# Editing a minibinder against an ASCH domain protein

Our target is an ASCH domain-containing protein from a termite gut metagenome, possibly just one domain of it.

The target sequence: MFMDAIGWNIKIKFKPNLLKQLFMIVVITLSKTFFTGHSRHCESTMFREKVLEGIKIHTCRQNYEYWKCKIKRLKEVGGVLSIRQWSGKPFYSKQEIITEVPADVVGIQMLSLWKNFEYAVVGCWKVITPVELALNDGLLLEDYQAWFAPVLKKNKEEVIHFALIHFTDFRY

The site combines a strand around V27 and T29, a helix bearing Y66, K70 and R73, and a loop carrying F91.

We start from a helical, 73-residue minibinder: NDQKIIKQIKKDLKEISKFTNLDEAMQELMDLIQELDAQLAKTSSPKNKKKIKALKKKVDRKLRKIVKKKAAA

Backbone model:
Amino acid sequence: MFMDAIGWNIKIKFKPNLLKQLFMIVVITLSKTFFTGHSRHCESTMFREKVLEGIKIHTCRQNYEYWKCKIKRLKEVGGVLSIRQWSGKPFYSKQEIITEVPADVVGIQMLSLWKNFEYAVVGCWKVITPVELALNDGLLLEDYQAWFAPVLKKNKEEVIHFALIHFTDFRY
Amino acid sequence: NDQKIIKQIKKDLKEISKFTNLDEAMQELMDLIQELDAQLAKTSSPKNKKKIKALKKKVDRKLRKIVKKKAAA
């Protein structure tokens, strides 16, 4: 039935057909333009191009525990993270695939941001620079700050925890 | 295989229902619909197709509730 360190005694798991049948798809849709309320509202984010060029190597989402569990399942089952963009009006058009990232490449880290953007902390211990964080998310620092400032400002707590979802094997 | 993925998407739907940020909930529900469409395209079993379609309707109903909630706010 299964696999061990030698691998040769787990007959069923090593047939190519069986490996190809186990495939989970997790979808993440990226914004085509800066949202209403952003200083660059209606301008193109260029996220499609930045992902394809290896400039945008991660994205940031709320609900860390949700994403941690979802990425864990993706890695356990095997499959891809399908990075997509709306072909037209959000929610009213078909999604287009930008690229698909193999499950074994995908990662997740907790990101903690303070309201003043003075600190960015990964994994509850590693301080990183906000500039580095923003550039790896495909944004200039000021655009990254404008993106998350509304969420941070509305929050009662000084710190908000996010899911930092990696499209490459880079880790902080 | 199909049953495992369907069960996992049901869990995701339950967790998204707990989100306090309604814009993020809307986004994740729309992405979940795309995951269900992808699974529907891969599924050959009529029984599992019916389950996936039913789950997709459930997701659509939750999405409609959030749209109404945002309109009222």

All structures and binding effects here are computed, and only experiments could confirm them. Each variant is compared with its parent, the best design so far. Edited residues belong to the binder, and their partners to the target.

## E28R

We begin in helix 2, where E28 forms a salt bridge with the target's R61 and rests against W67. Predicted affinity after E28R stands far below the parent's. No reliable pose emerges, plausibly because arginine brings a positive charge up to R61.

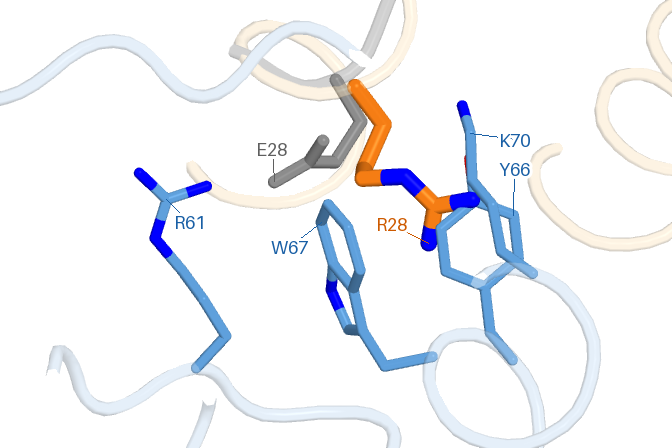
E28R overlaid on the parent's pose near R61 and W67, with the old side chain gray, the new one orange and target residues blue. Throughout, dashed lines are the polar contacts of just the one model drawn; the text counts only contacts that most of the models share.

## D12Q/E24F

D12, in helix 1, lies against Y66 and pairs with K70 and R73. E24, in helix 2, touches Q62 and hydrogen-bonds to its backbone. Owing to these edits, the modelled complex weakens sharply. Its pose is uncertain. Losing two acids beside a basic surface may be responsible, but we cannot separate them.

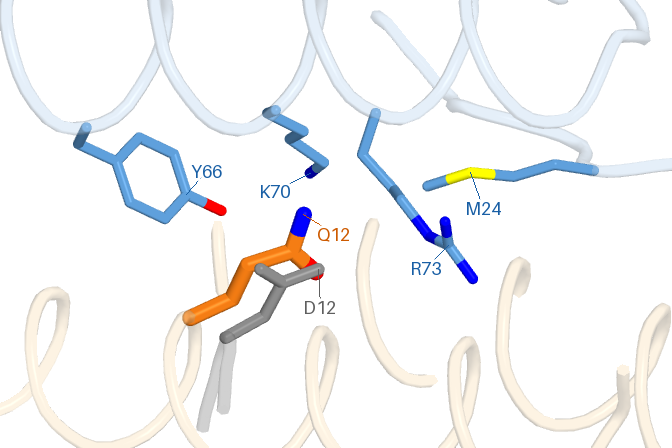
D12Q beside the target's Y66, K70 and R73.

## Q34Y

Q34 sits in helix 2 against V27 and Q95. Swapping in tyrosine should leave an about equally good binder. The new residue trades V27 for W86 and adds a hydrogen bond to Q95's backbone, apparently an even exchange. We keep the parent.

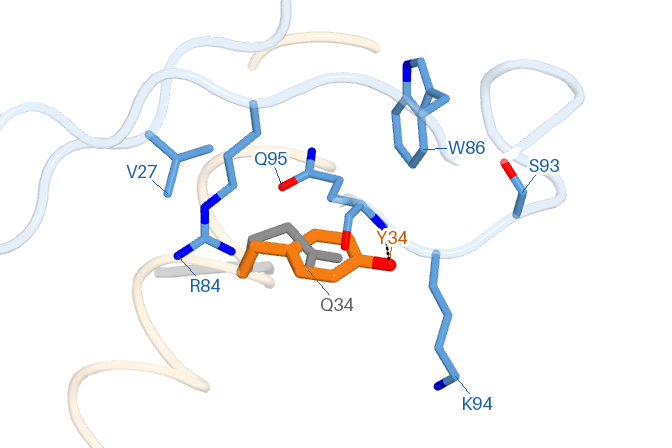
Q34Y with the target's V27, W86 and Q95.

## D31Q

Nearby, D31 touches V27 and hydrogen-bonds to Q95 and to T29, including its backbone. The D31Q variant is predicted to bind less avidly than the parent. The pose shifts, and glutamine retains only the V27 contact. It is probably too long for those hydrogen bonds.

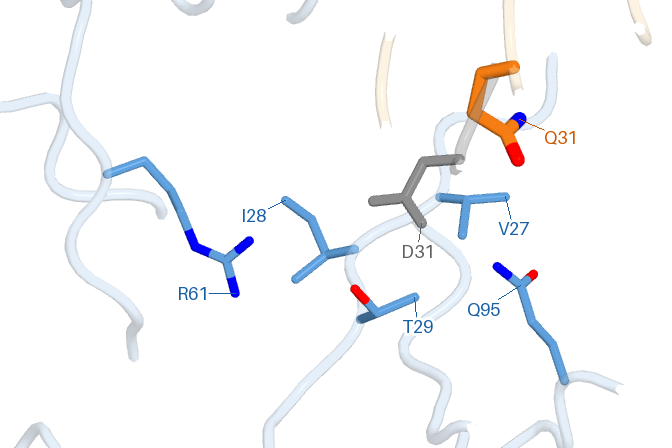
D31Q among the target's V27, T29 and Q95.

## Q8W

Back in helix 1, Q8 leans on R73. We enter Q8W, and predicted affinity improves greatly. Tryptophan meets M24 and V77 as well as R73, while the binder's E28 gives up its R61 salt bridge and gains a hydrogen bond to Y66. An aromatic face likely suits arginine's flat, charged end. This becomes the parent.

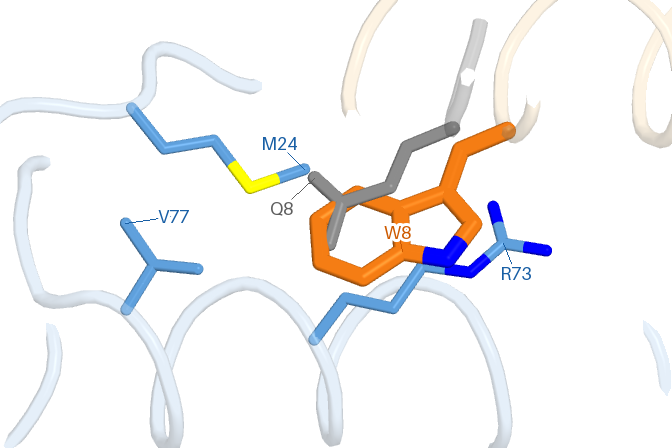
Q8W with the target's M24, R73 and V77.

## E24Y/Q27R

In helix 2, E24 now touches R61 as well as Q62, and Q27 hydrogen-bonds to T29's backbone. The modelled interaction of this variant loses strength against the parent. Tyrosine keeps only its packing on Q62, and the new arginine lies against the target's R61. Charge repulsion could contribute, though neither edit is tested alone.

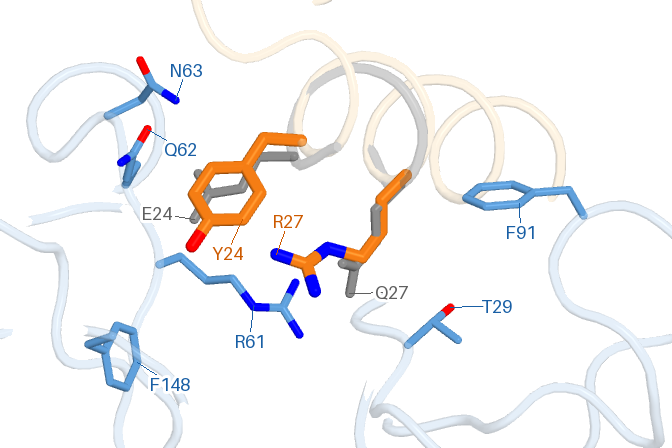
E24Y/Q27R near the target's T29, R61 and Q62.

## D12W/F19I/Q34I

D12 contacts Y66 and R73, the binder's loop residue F19 rests on N63 and Y66, and Q34 meets V27 and Q95. Computed affinity after these edits falls far below the parent's. There is no dependable pose to inspect. A salt bridge, an aromatic ring and a polar group go together, and any could matter.

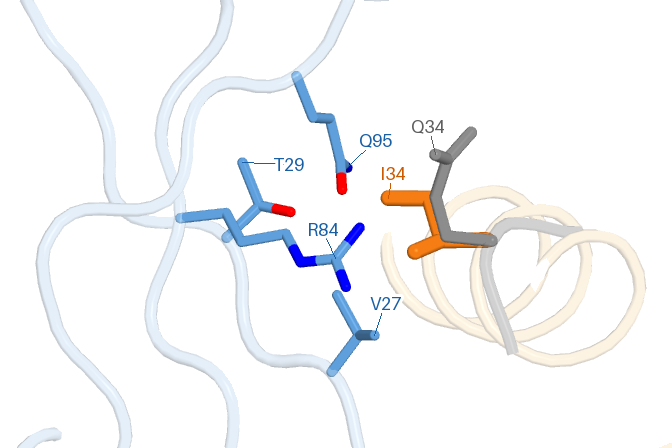
Q34I overlaid on the parent's pose near V27 and Q95.

## I5F/F19W

I5, in helix 1, has no persistent target contact, while F19 lies on N63 and Y66. With these edits, the predicted complex strengthens. F5 still makes no lasting contact, but W19 preserves the packing and hydrogen-bonds to N63. The binder's N21 also gains a hydrogen bond to Q62. Tryptophan's ring NH offers a plausible explanation, although F19W is not isolated. We carry both forward.

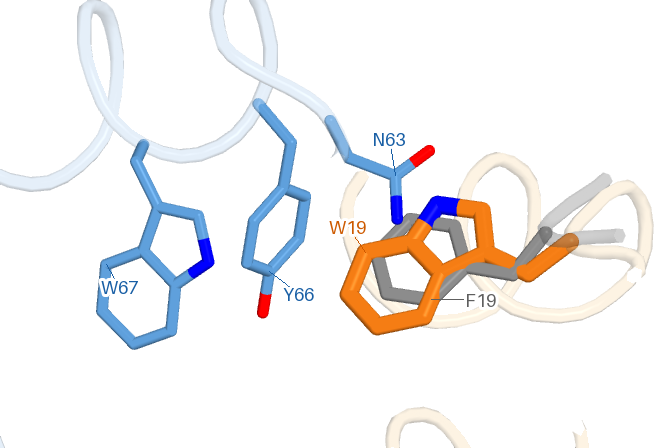
F19W beside the target's N63, Y66 and W67.

## D12F/E15D/L32I

D12 holds Y66 and R73. Its helix 1 neighbor E15 just grazes Y66, and L32, in helix 2, brushes Y66 and K70. Swapping in this trio is expected to leave a much weaker binder. The model finds no trustworthy pose. Removing D12's charge is a suspect, since the other two residues have so little contact to lose.

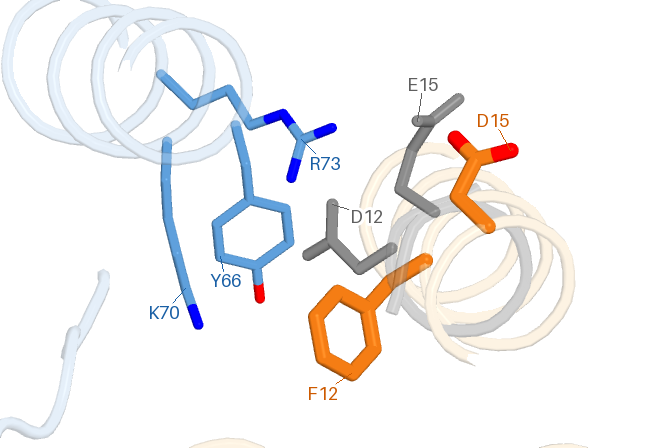
D12F and E15D overlaid on the parent's pose near Y66, K70 and R73.

## D12R/E15L

Again we edit D12, the partner of Y66 and R73, and E15, at the fringe of Y66. This variant is predicted to bind far less avidly than the parent. Its placement is unresolved. Arginine at 12 would face the target's K70 and R73, so repulsion seems likely, though E15L may contribute.

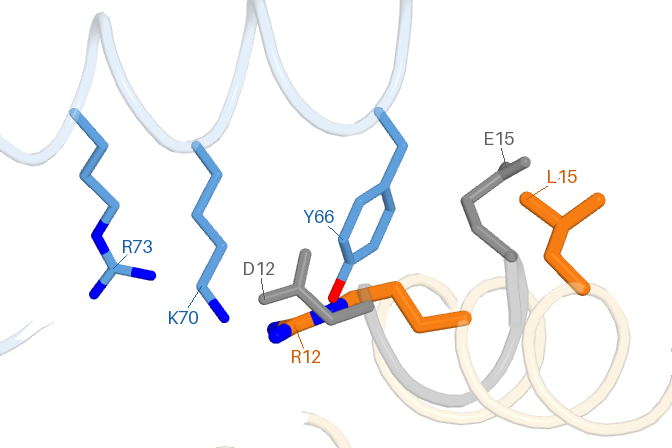
D12R/E15L with the target's Y66, K70 and R73.

## E35D

E35, in helix 2, lies along V26 and V27, hydrogen-bonds to V27's backbone and pairs with K70. Enter E35D, and computed affinity worsens greatly. Aspartate keeps the hydrogen bond and salt bridge but loses the valine packing, and the binder's M26 leaves F91. Charge alone seems insufficient: glutamate's extra methylene probably lets it reach its partners while covering the strand.

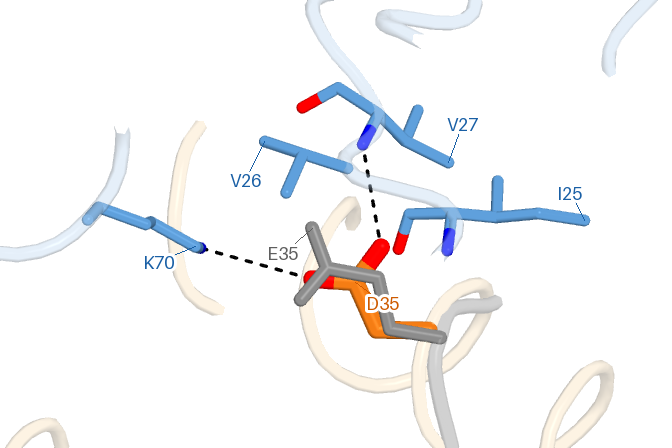
E35D near the target's V26, V27 and K70.

## K42Q

Further along helix 2, K42 hydrogen-bonds to the backbone of F23. The predicted interaction of the K42Q variant keeps roughly the parent's strength. Glutamine makes the same bond, suggesting that the charge is dispensable. Lysine stays.

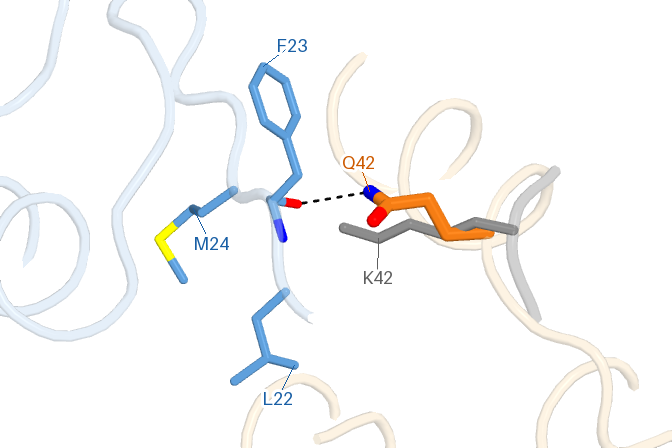
K42Q beside the target's L22, F23 and M24.

## M30G/D31N/V67M

M30, in helix 2, rests on W86 and F91, and D31 engages V27, T29 and Q95. V67, in helix 3, has no regular target contact. Predicted affinity after these edits stands above the parent's.

Glycine gives up M30's contacts, but M67 reaches F91 and Y92, and the binder's L63 joins it on F91. N31 still touches V27 and hydrogen-bonds to T29 and Q95, though no longer to T29's backbone. Hydrophobic cover from helix 3 may explain the gain, but no edit can claim it alone. All three enter the parent.

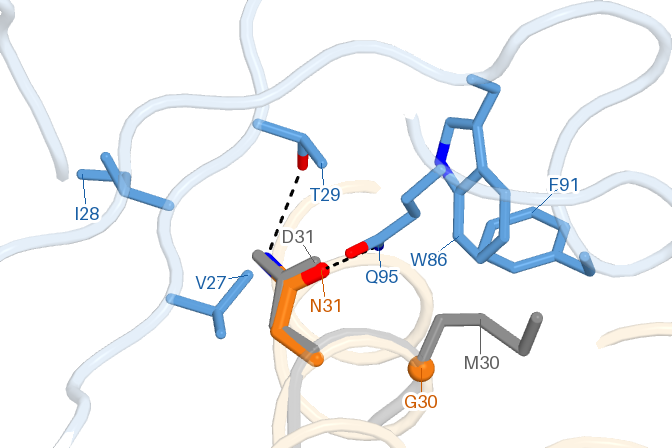
M30G and D31N near the target's T29, W86, F91 and Q95.

## W19M/N31D

W19 lies on N63 and Y66 and hydrogen-bonds to N63, while N31 engages V27, T29 and Q95. Owing to this pair of edits, the modelled complex weakens. Methionine keeps the packing without the hydrogen bond. Aspartate regains T29's backbone, while the binder's Q27 exchanges its bonds to T29's side chain and W86 for one to that backbone. The result fits a useful role for W19, but either edit could be responsible.

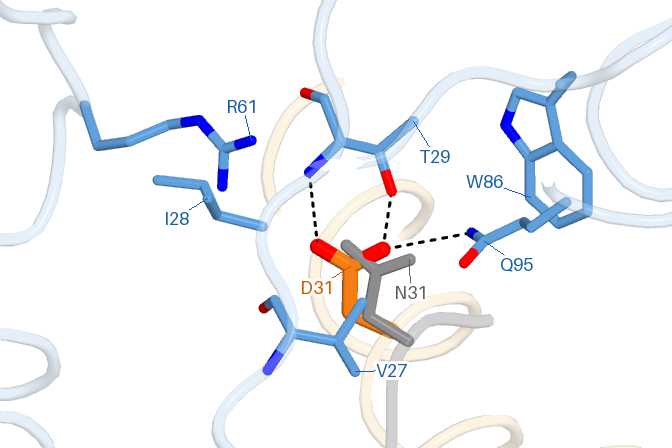
N31D with the target's V27, T29, W86 and Q95.

## W8F

W8 covers M24, R73 and V77. Swapping in phenylalanine is predicted to leave about as good a binder. F8 loses M24 and V77 but stays against R73, adding a hydrogen bond to it through its own backbone. This suggests that a ring at R73 matters more than tryptophan's wider reach. The parent stays.

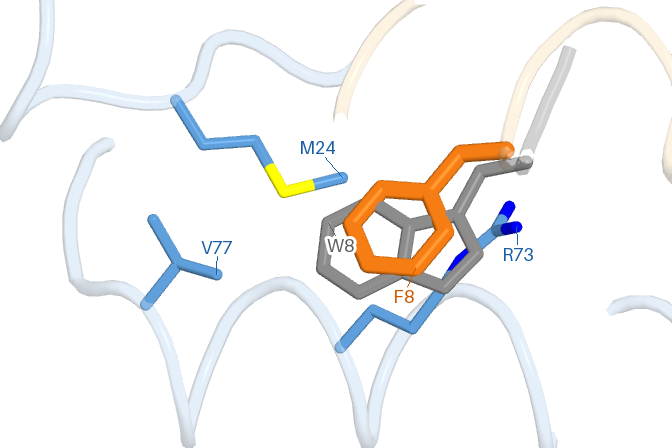
W8F with the target's M24, R73 and V77.

## What this target wants

The best design carries I5F/Q8W/F19W/M30G/D31N/V67M. It is predicted to bind far better than the start, with a confidently modelled interface.

Its sequence: NDQKFIKWIKKDLKEISKWTNLDEAMQELGNLIQELDAQLAKTSSPKNKKKIKALKKKVDRKLRKIMKKKAAA

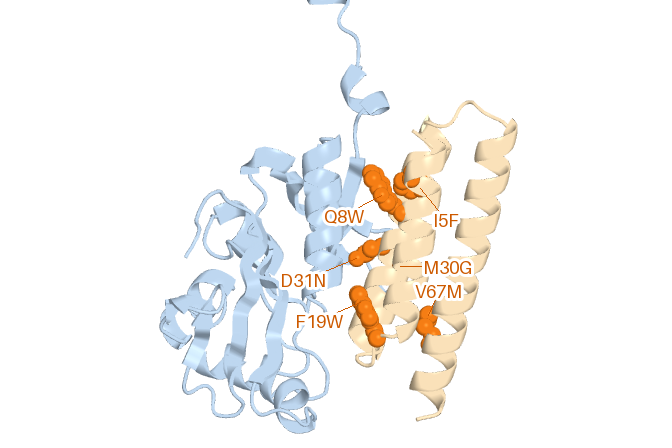
The final complex, with the target pale blue, the binder pale orange and side chains that differ from the start as orange spheres.

The predictions favor an aromatic ring at binder position 8, against the target's R73, and a full-length glutamate at 35, spanning the strand and K70. They also favor acids at 28 and 12, facing the target's basic residues, although D12 is only ever changed alongside other positions.

At 31, they favor a short polar side chain that hydrogen-bonds to T29 and Q95. Tryptophan at 19, against N63 and Y66, and methionine at 67, against F91 and Y92, are supported only as parts of combined edits. Position 34 tolerates tyrosine, and 42 tolerates glutamine.

The models argue against lengthening residue 31, shortening residue 35, or placing positive charge opposite the target's R61, K70 and R73.